Engineer: A tryptophan on a helix marks this site, next to a stretch of strand and loop. The target is an Smr domain-containing protein from Bacillota, possibly just one domain of it, and the binder is an 84-residue helical minibinder.

The target sequence is: MRVDLHGMYQADAKELLLNWLDHVPAGVTELRVIHGSNQGTVLRDMIWEDLAHKKIKTRLHTLNPGETRLLLKK

The starting binder is: QSEREEVNFIIREMIKDVLNFLRNHSRSPRKRRRVLRILRRVKRRAKTATPRQAERLIARNFRRIRRIFGLPGGEAAEEDEEEQ

The two are predicted to dock like this:
Amino acid sequence: MRVDLHGMYQADAKELLLNWLDHVPAGVTELRVIHGSNQGTVLRDMIWEDLAHKKIKTRLHTLNPGETRLLLKK
Amino acid sequence: QSEREEVNFIIREMIKDVLNFLRNHSRSPRKRRRVLRILRRVKRRAKTATPRQAERLIARNFRRIRRIFGLPGGEAAEEDEEEQ
């Protein structure tokens, strides 16, 4: 599962992610969030420092600097 | 024990991400071999790393791997000697 946040304001991106996490299908264990790396770090920082949801098990860096992995609870 | 488990987990996930990349994008046995050597060194260094040291280790070695394959964010590190 992948979600692309390019071009979104932080508040809109956060709301979109929270809504997505509220409705994630059973059996989805990971969300790859595309946030970019060359337009500053606002979205990445929101994901790592501000985003909170009960479905999130952990957050991981990836080889792609514009991407973060969210590992999800069952 | 909690810190050790945290380091082990994040390092293991980093390695899995790189190995998955190699399966899907590797075109060069030489580049693949260089990356596998990097991963072996990362595992060794991680054994004594704090969580903060592990984050730096991951970031540094992701940049090296990106550079080897010409990926975004792989610009050359400042004139460092080779990481032993």

Analyst: None of these binders has been made or assayed, so every structure and outcome is a prediction. Each step is compared with the template, meaning the best design so far.

Engineer: What does E55F do, in the binder's third helix?

Analyst: It ranks about level with the start, which remains the template. The binder has no reliable placement on the target with either glutamate or phenylalanine, so trading this charge for an aromatic ring is not enough to settle it.

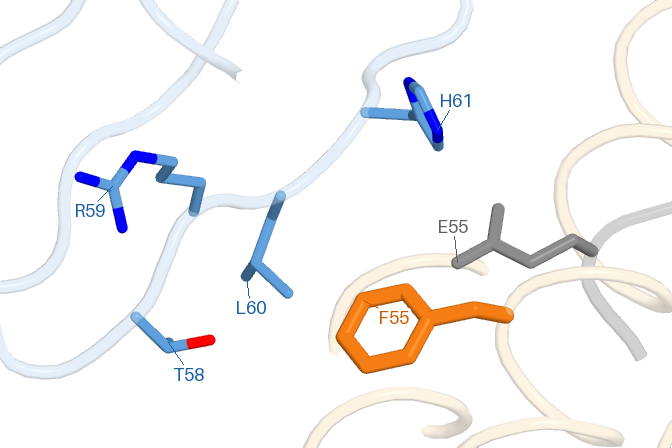
E55F is shown with target T58, R59, L60 and H61, with the old side chain gray, the new one orange and target residues blue. Here and below, any dashes link polar atoms that lie close in one sampled model; some don't hold up in repeat predictions, and the text doesn't count them.

Engineer: And R66P+G73N, in helix 3 and the loop after it?

Analyst: The pair ranks lower. Neither design docks convincingly, so contacts cannot explain why. Proline tends to disrupt helices, but its effect is not separated from the loop change.

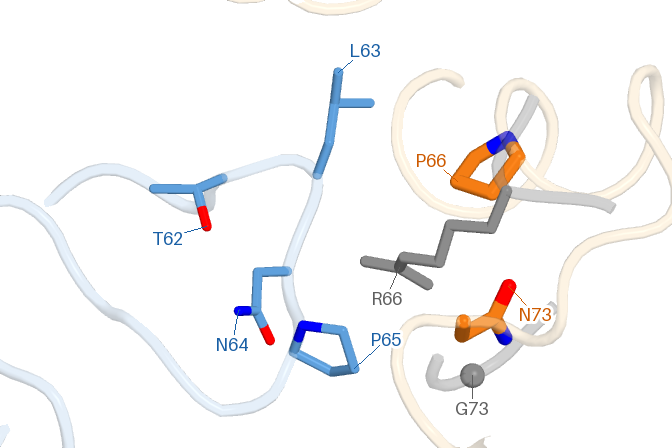
R66P+G73N is shown with target T62, L63, N64 and P65.

Engineer: How about E13D+L71I, in helix 1 and that same loop?

Analyst: This comes out behind in the prediction. One change shortens an acid and the other moves a hydrophobic branch, but there is still no dependable interface to interpret.

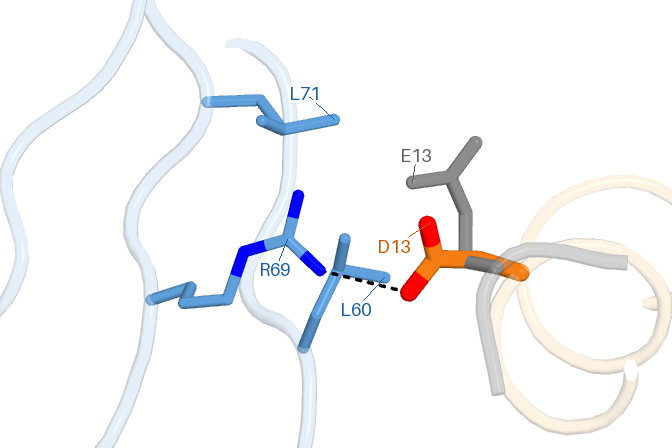
E13D appears with target L60, R69 and L71.

Engineer: What about F21V+F62T, in helices 1 and 3?

Analyst: The ranking is essentially unchanged, and the template stays. Two aromatic rings give way to small branched side chains, with the binder's position uncertain before and after.

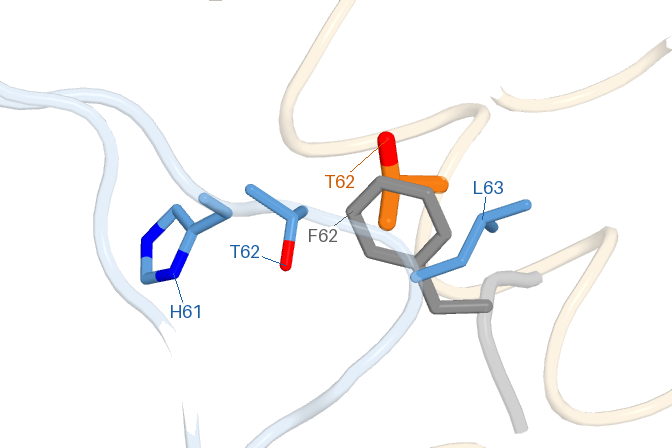
F62T appears with target H61, T62 and L63.

Engineer: And D17Q+F62Q, on the same two helices?

Analyst: That is computed to be unfavorable. An acid and a ring both become neutral amides, and no trustworthy binding mode emerges to show which matters.

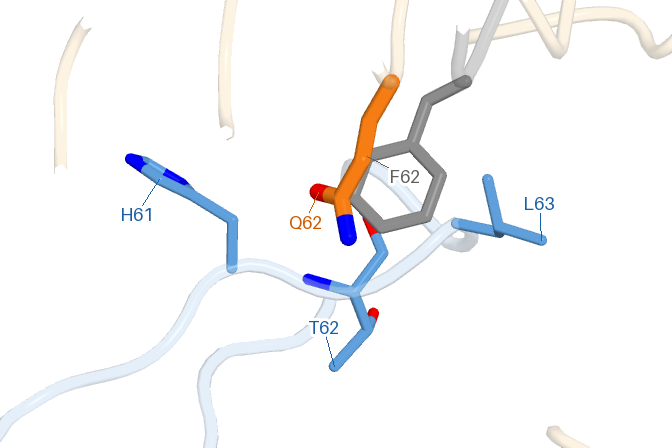
F62Q is drawn with target H61, T62 and L63.

Engineer: How does D17S+R66F fare?

Analyst: It underperforms in silico. Helix 1 loses a negative charge and helix 3 a positive one, but the docking remains unresolved and offers no explanation.

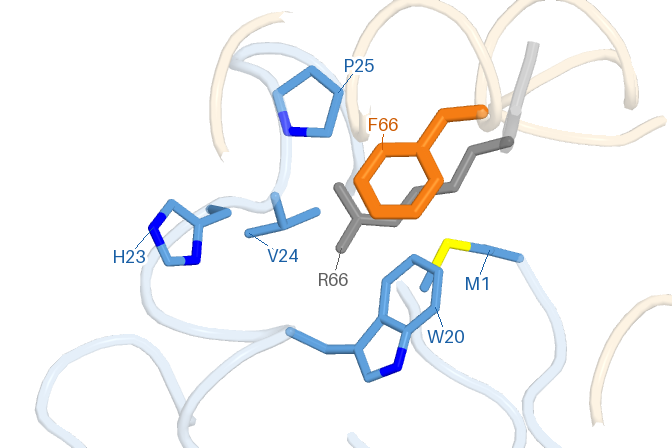
An overlay shows R66F with target M1, W20, H23, V24 and P25.

Engineer: What happens with E6L+E55N?

Analyst: It ranks far higher and becomes the template. The previously unsettled binder now has a well-defined placement: L6 in helix 1 rests on target T58, and N55 in helix 3 lies against target W48 and H61. Plausibly, uncharged side chains suit these surfaces better than glutamates, which are costly to pull out of water. Neither change can take the credit alone, though E55F suggests that simply removing the charge at 55 is insufficient.

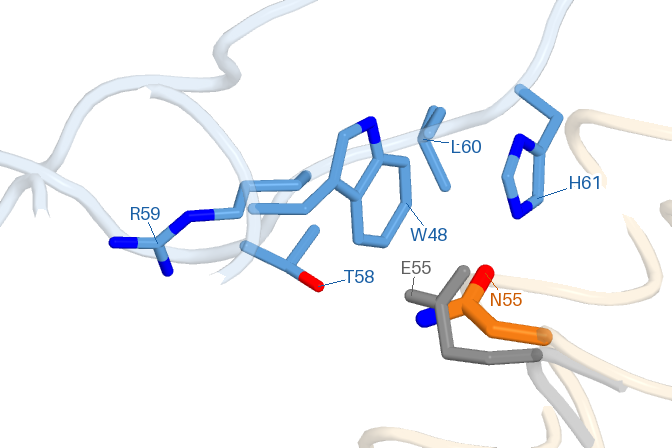
An overlay shows E55N with target W48, T58, R59, L60 and H61.

Engineer: On that template, what does F21Y+F62H do?

Analyst: It is expected to reduce affinity. Binder Y21 meets target L63 as the phenylalanine does, while H62 keeps the packing on target H61, T62 and L63 and adds a hydrogen bond to the T62 backbone. The contacts do not account for the drop. Perhaps this patch prefers less polar rings; an extra hydrogen bond need not repay the cost of burying polar atoms.

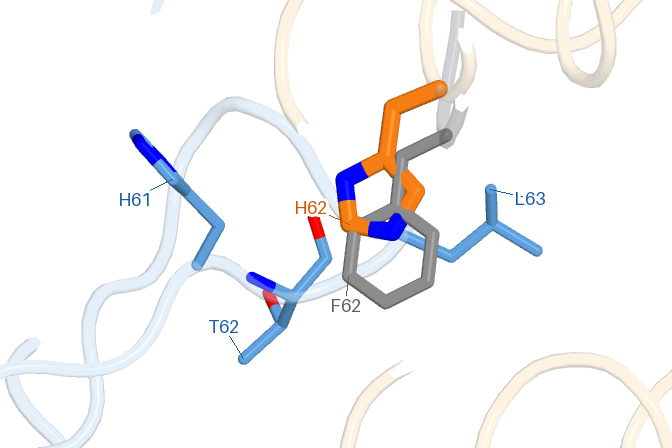
F62H is shown with target H61, T62 and L63.

Engineer: And V18F+F62Y?

Analyst: This pair ranks lower. In helix 1, V18 grazes target L63, whereas F18 makes no lasting contact. Binder Y62 still covers target H61, T62 and L63, but N55 loses its contact with target H61. The added bulk at either position may shift how the helices sit.

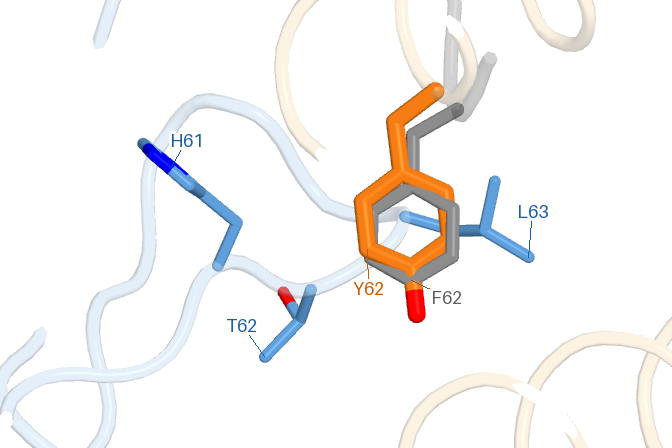
F62Y appears with target H61, T62 and L63.

Engineer: What about E13N+F62G?

Analyst: It comes out far behind in the prediction. In the template, binder E13 lies against target L60 and forms a salt bridge with target R69, while F62 covers the target loop from H61 to L63. Asparagine lacks the charge and glycine the entire side chain, and the variant has no reliable placement. Either loss could be responsible.

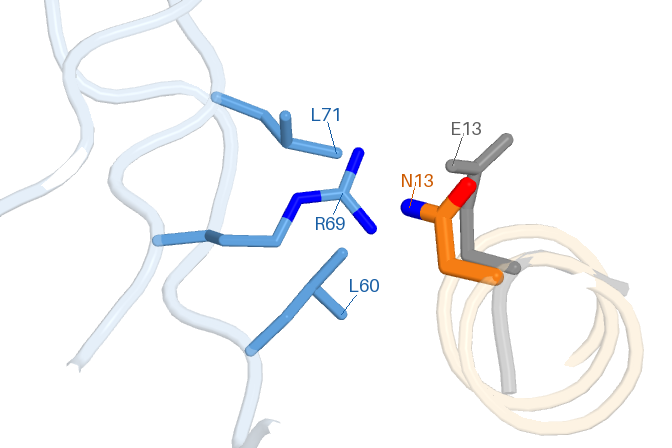
An overlay shows E13N with target L60, R69 and L71.

Engineer: How does E13M+R66W compare?

Analyst: It is computed to be strongly unfavorable, and the docking becomes uncertain. Methionine cannot replace the salt bridge to target R69. The template's R66 hydrogen-bonds to the backbone of target T62 and L63 and leans on L63 and P65, an arrangement that a rigid tryptophan probably cannot copy. The two effects are not separated here.

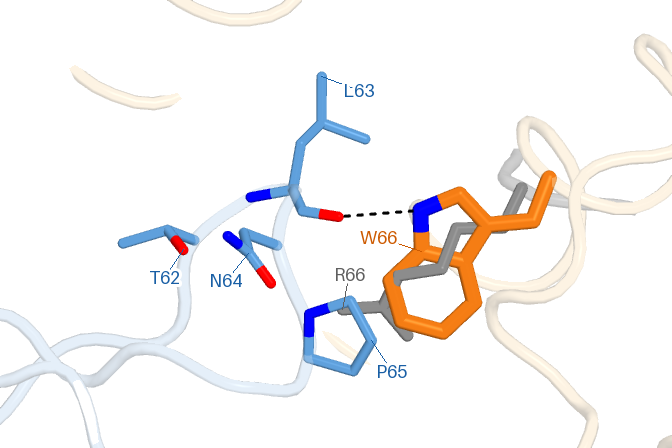
R66W is drawn with target T62, L63, N64 and P65.

Engineer: What does V18W do alone?

Analyst: It ranks far lower. Valine only brushes target L63, yet with tryptophan there is no convincing complex. So slight a contact hardly explains that. More likely the position has little room, and a large ring disturbs the binder's own packing or its approach to the target, which would also fit the step containing V18F.

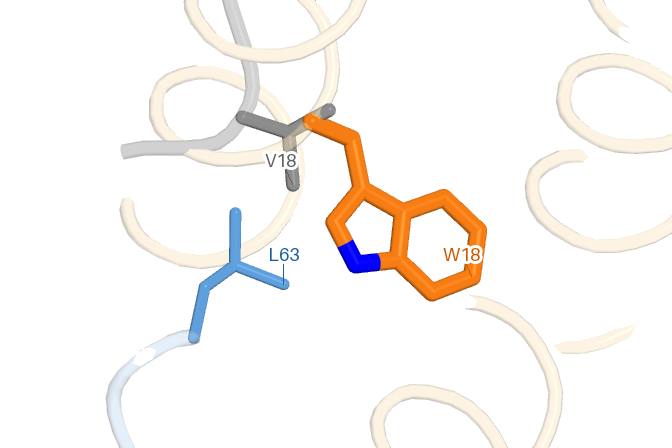
V18W is shown with target L63.

Engineer: And F21M+A59M, in helices 1 and 3?

Analyst: The prediction is roughly a tie, so the template stays. Binder M21 takes over the ring's contact with target L63, and M59 sits against target H61 as alanine does, although N55 loses its contact with that histidine. Flexible, nonpolar methionine seems tolerated at both positions, at least in combination.

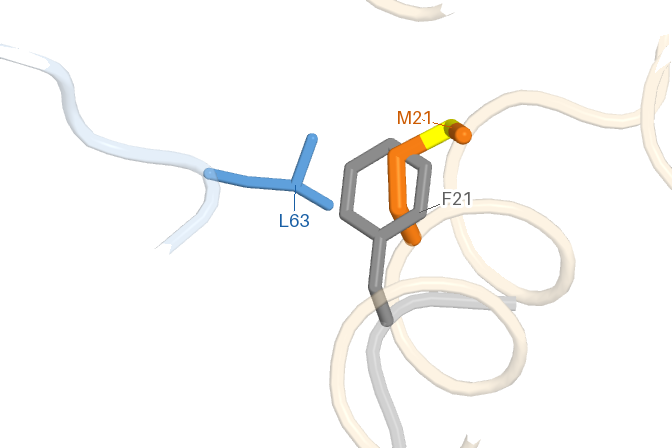
F21M appears with target L63.

Engineer: What comes of E13R+R66F?

Analyst: The pair is expected to reduce affinity sharply, and the binder no longer settles in a defined position. Arginine at 13 would face target R69 with a like charge where the template has a salt bridge. Phenylalanine at 66 has no side-chain donors for the backbone of target T62 and L63. Both are plausible causes.

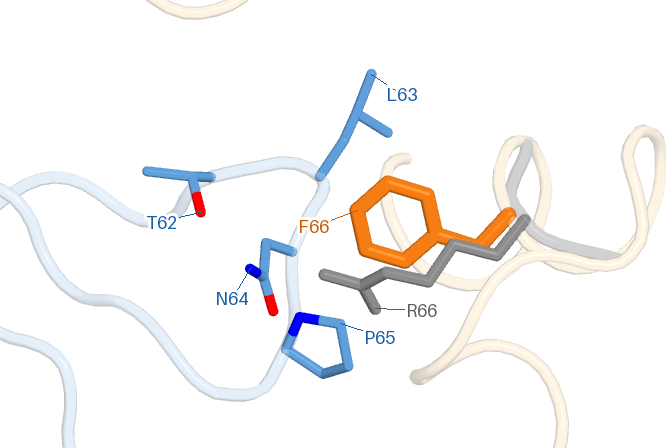
An overlay shows R66F with target T62, L63, N64 and P65.

Engineer: How about F69L, in the binder's third helix?

Analyst: It outperforms the template in silico and is carried forward. Neither side chain at binder position 69 holds a steady contact with the target. Nearby, however, the binder's loop residue L71 gains a contact with target L63 as binder I65 loses one. The benefit looks indirect, perhaps because the smaller leucine lets the helix end and loop repack.

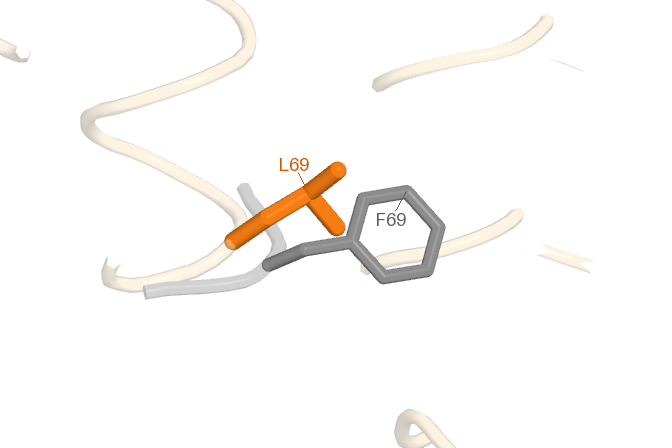
F69L is shown with no target residue close enough to be drawn.

Engineer: And R66T by itself?

Analyst: That falls far behind in the prediction, leaving no dependable placement. Threonine is probably too short to reach the backbone of target T62 and L63 or to lie along L63 and P65 as arginine does, and it is also less suited to a helix. Because this change is isolated, it is the clearest evidence that binder R66 matters.

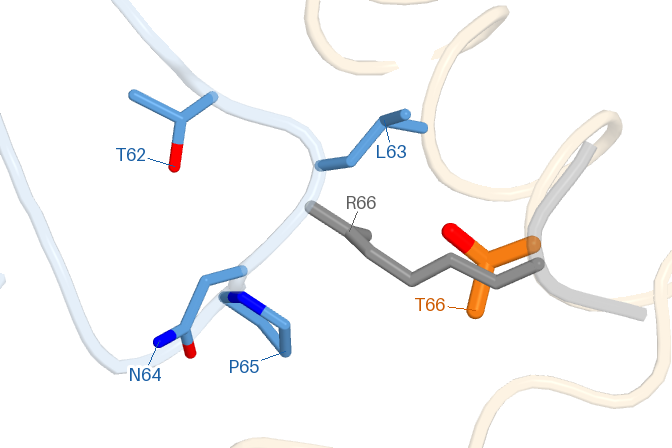
R66T appears with target T62, L63, N64 and P65.

Engineer: What does D17A+F21S do in helix 1?

Analyst: It is computed to be unfavorable. In the template, both residues press against target L63, and D17 also hydrogen-bonds to its backbone. Alanine and serine only skim that leucine, and binder I65 replaces binder L71 against it. The smaller pair probably encloses it less well, though the lost bond and lost packing cannot be weighed separately.

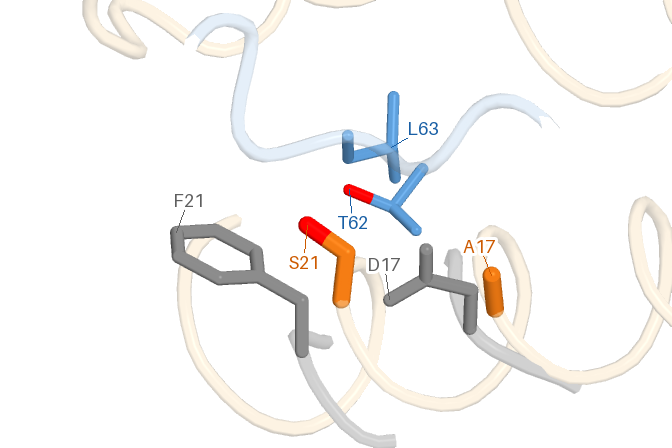
D17A+F21S is drawn with target T62 and L63.

Engineer: What about F9I+P51V, in helices 1 and 3?

Analyst: This is expected to enhance affinity, and it becomes the template. Binder F9 rests on target L71, whereas I9 only lightly meets target K57 and L71. Position 51 has no steady target contact either way. Elsewhere, binder I58 takes over from N55 against target H61. These contacts do not clearly explain the gain; replacing the proline or trimming the ring may let the helices sit better.

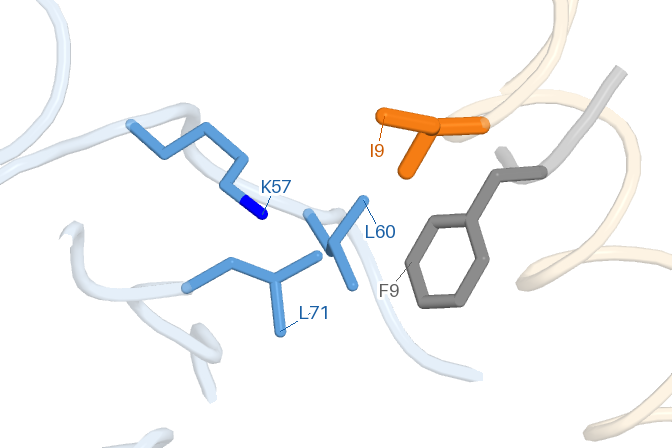
F9I is shown with target K57, L60 and L71.

Engineer: And I10L+R66P?

Analyst: It underperforms by a wide margin in silico. Leucine at 10, in helix 1, keeps the contact with target L60. Proline at 66, however, loses arginine's backbone hydrogen bonds and its packing on target P65, and scarcely reaches L63. Binder D17 trades its bond to the L63 backbone for a salt bridge with target R69, while binder K16 comes close to that same positive charge. Binder L71 leaves target L63, and N55 replaces I58 against target H61. Proline is the likelier cause, given R66T, but I10L is not isolated.

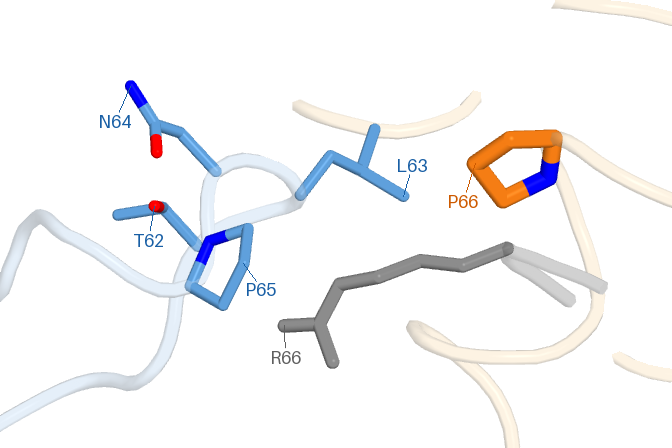
R66P is drawn with target T62, L63, N64 and P65.

Engineer: Which design is best overall?

Analyst: The one carrying E6L+F9I+P51V+E55N+F69L, which ranks far above the start and has a confidently predicted interface.

Its sequence is: QSERELVNIIIREMIKDVLNFLRNHSRSPRKRRRVLRILRRVKRRAKTATVRQANRLIARNFRRIRRILGLPGGEAAEEDEEEQ

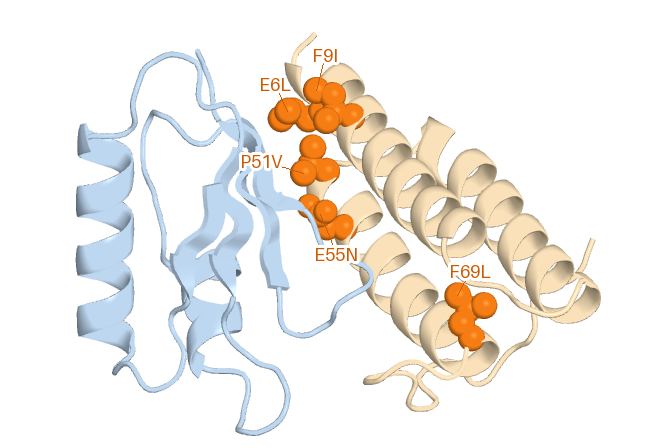
The whole final complex is shown with the target pale blue, the binder pale orange and the side chains that differ from the start as orange spheres.

Engineer: So what does this target want from a binder?

Analyst: The predictions favor surrounding target L63 with nonpolar groups while hydrogen-bonding to the backbone of its loop. Binder F21, F62 and L71 supply the packing, with methionine apparently acceptable at 21. D17 and R66 supply the hydrogen bonds, and arginine at 66 has the most direct support.

Along the target's strands, the favored design puts aliphatic L6 and I10 against target K57 and L60, and an acid, E13, opposite target R69. On helix 3, neutral N55 meets target W48, while nonpolar I58 and A59 meet target H61. Leucine at 6 and asparagine at 55 are supported as a pair, as are isoleucine at 9 and valine at 51. Leucine at binder position 69 helps in the prediction without a steady contact of its own.

The predictions argue against keeping glutamates at both 6 and 55, placing a large ring at 18, or replacing R66. On evidence from paired changes only, they also disfavor removing or reversing the charge at 13, shrinking 17 and 21 together, and exchanging F62 for glycine or a more polar ring.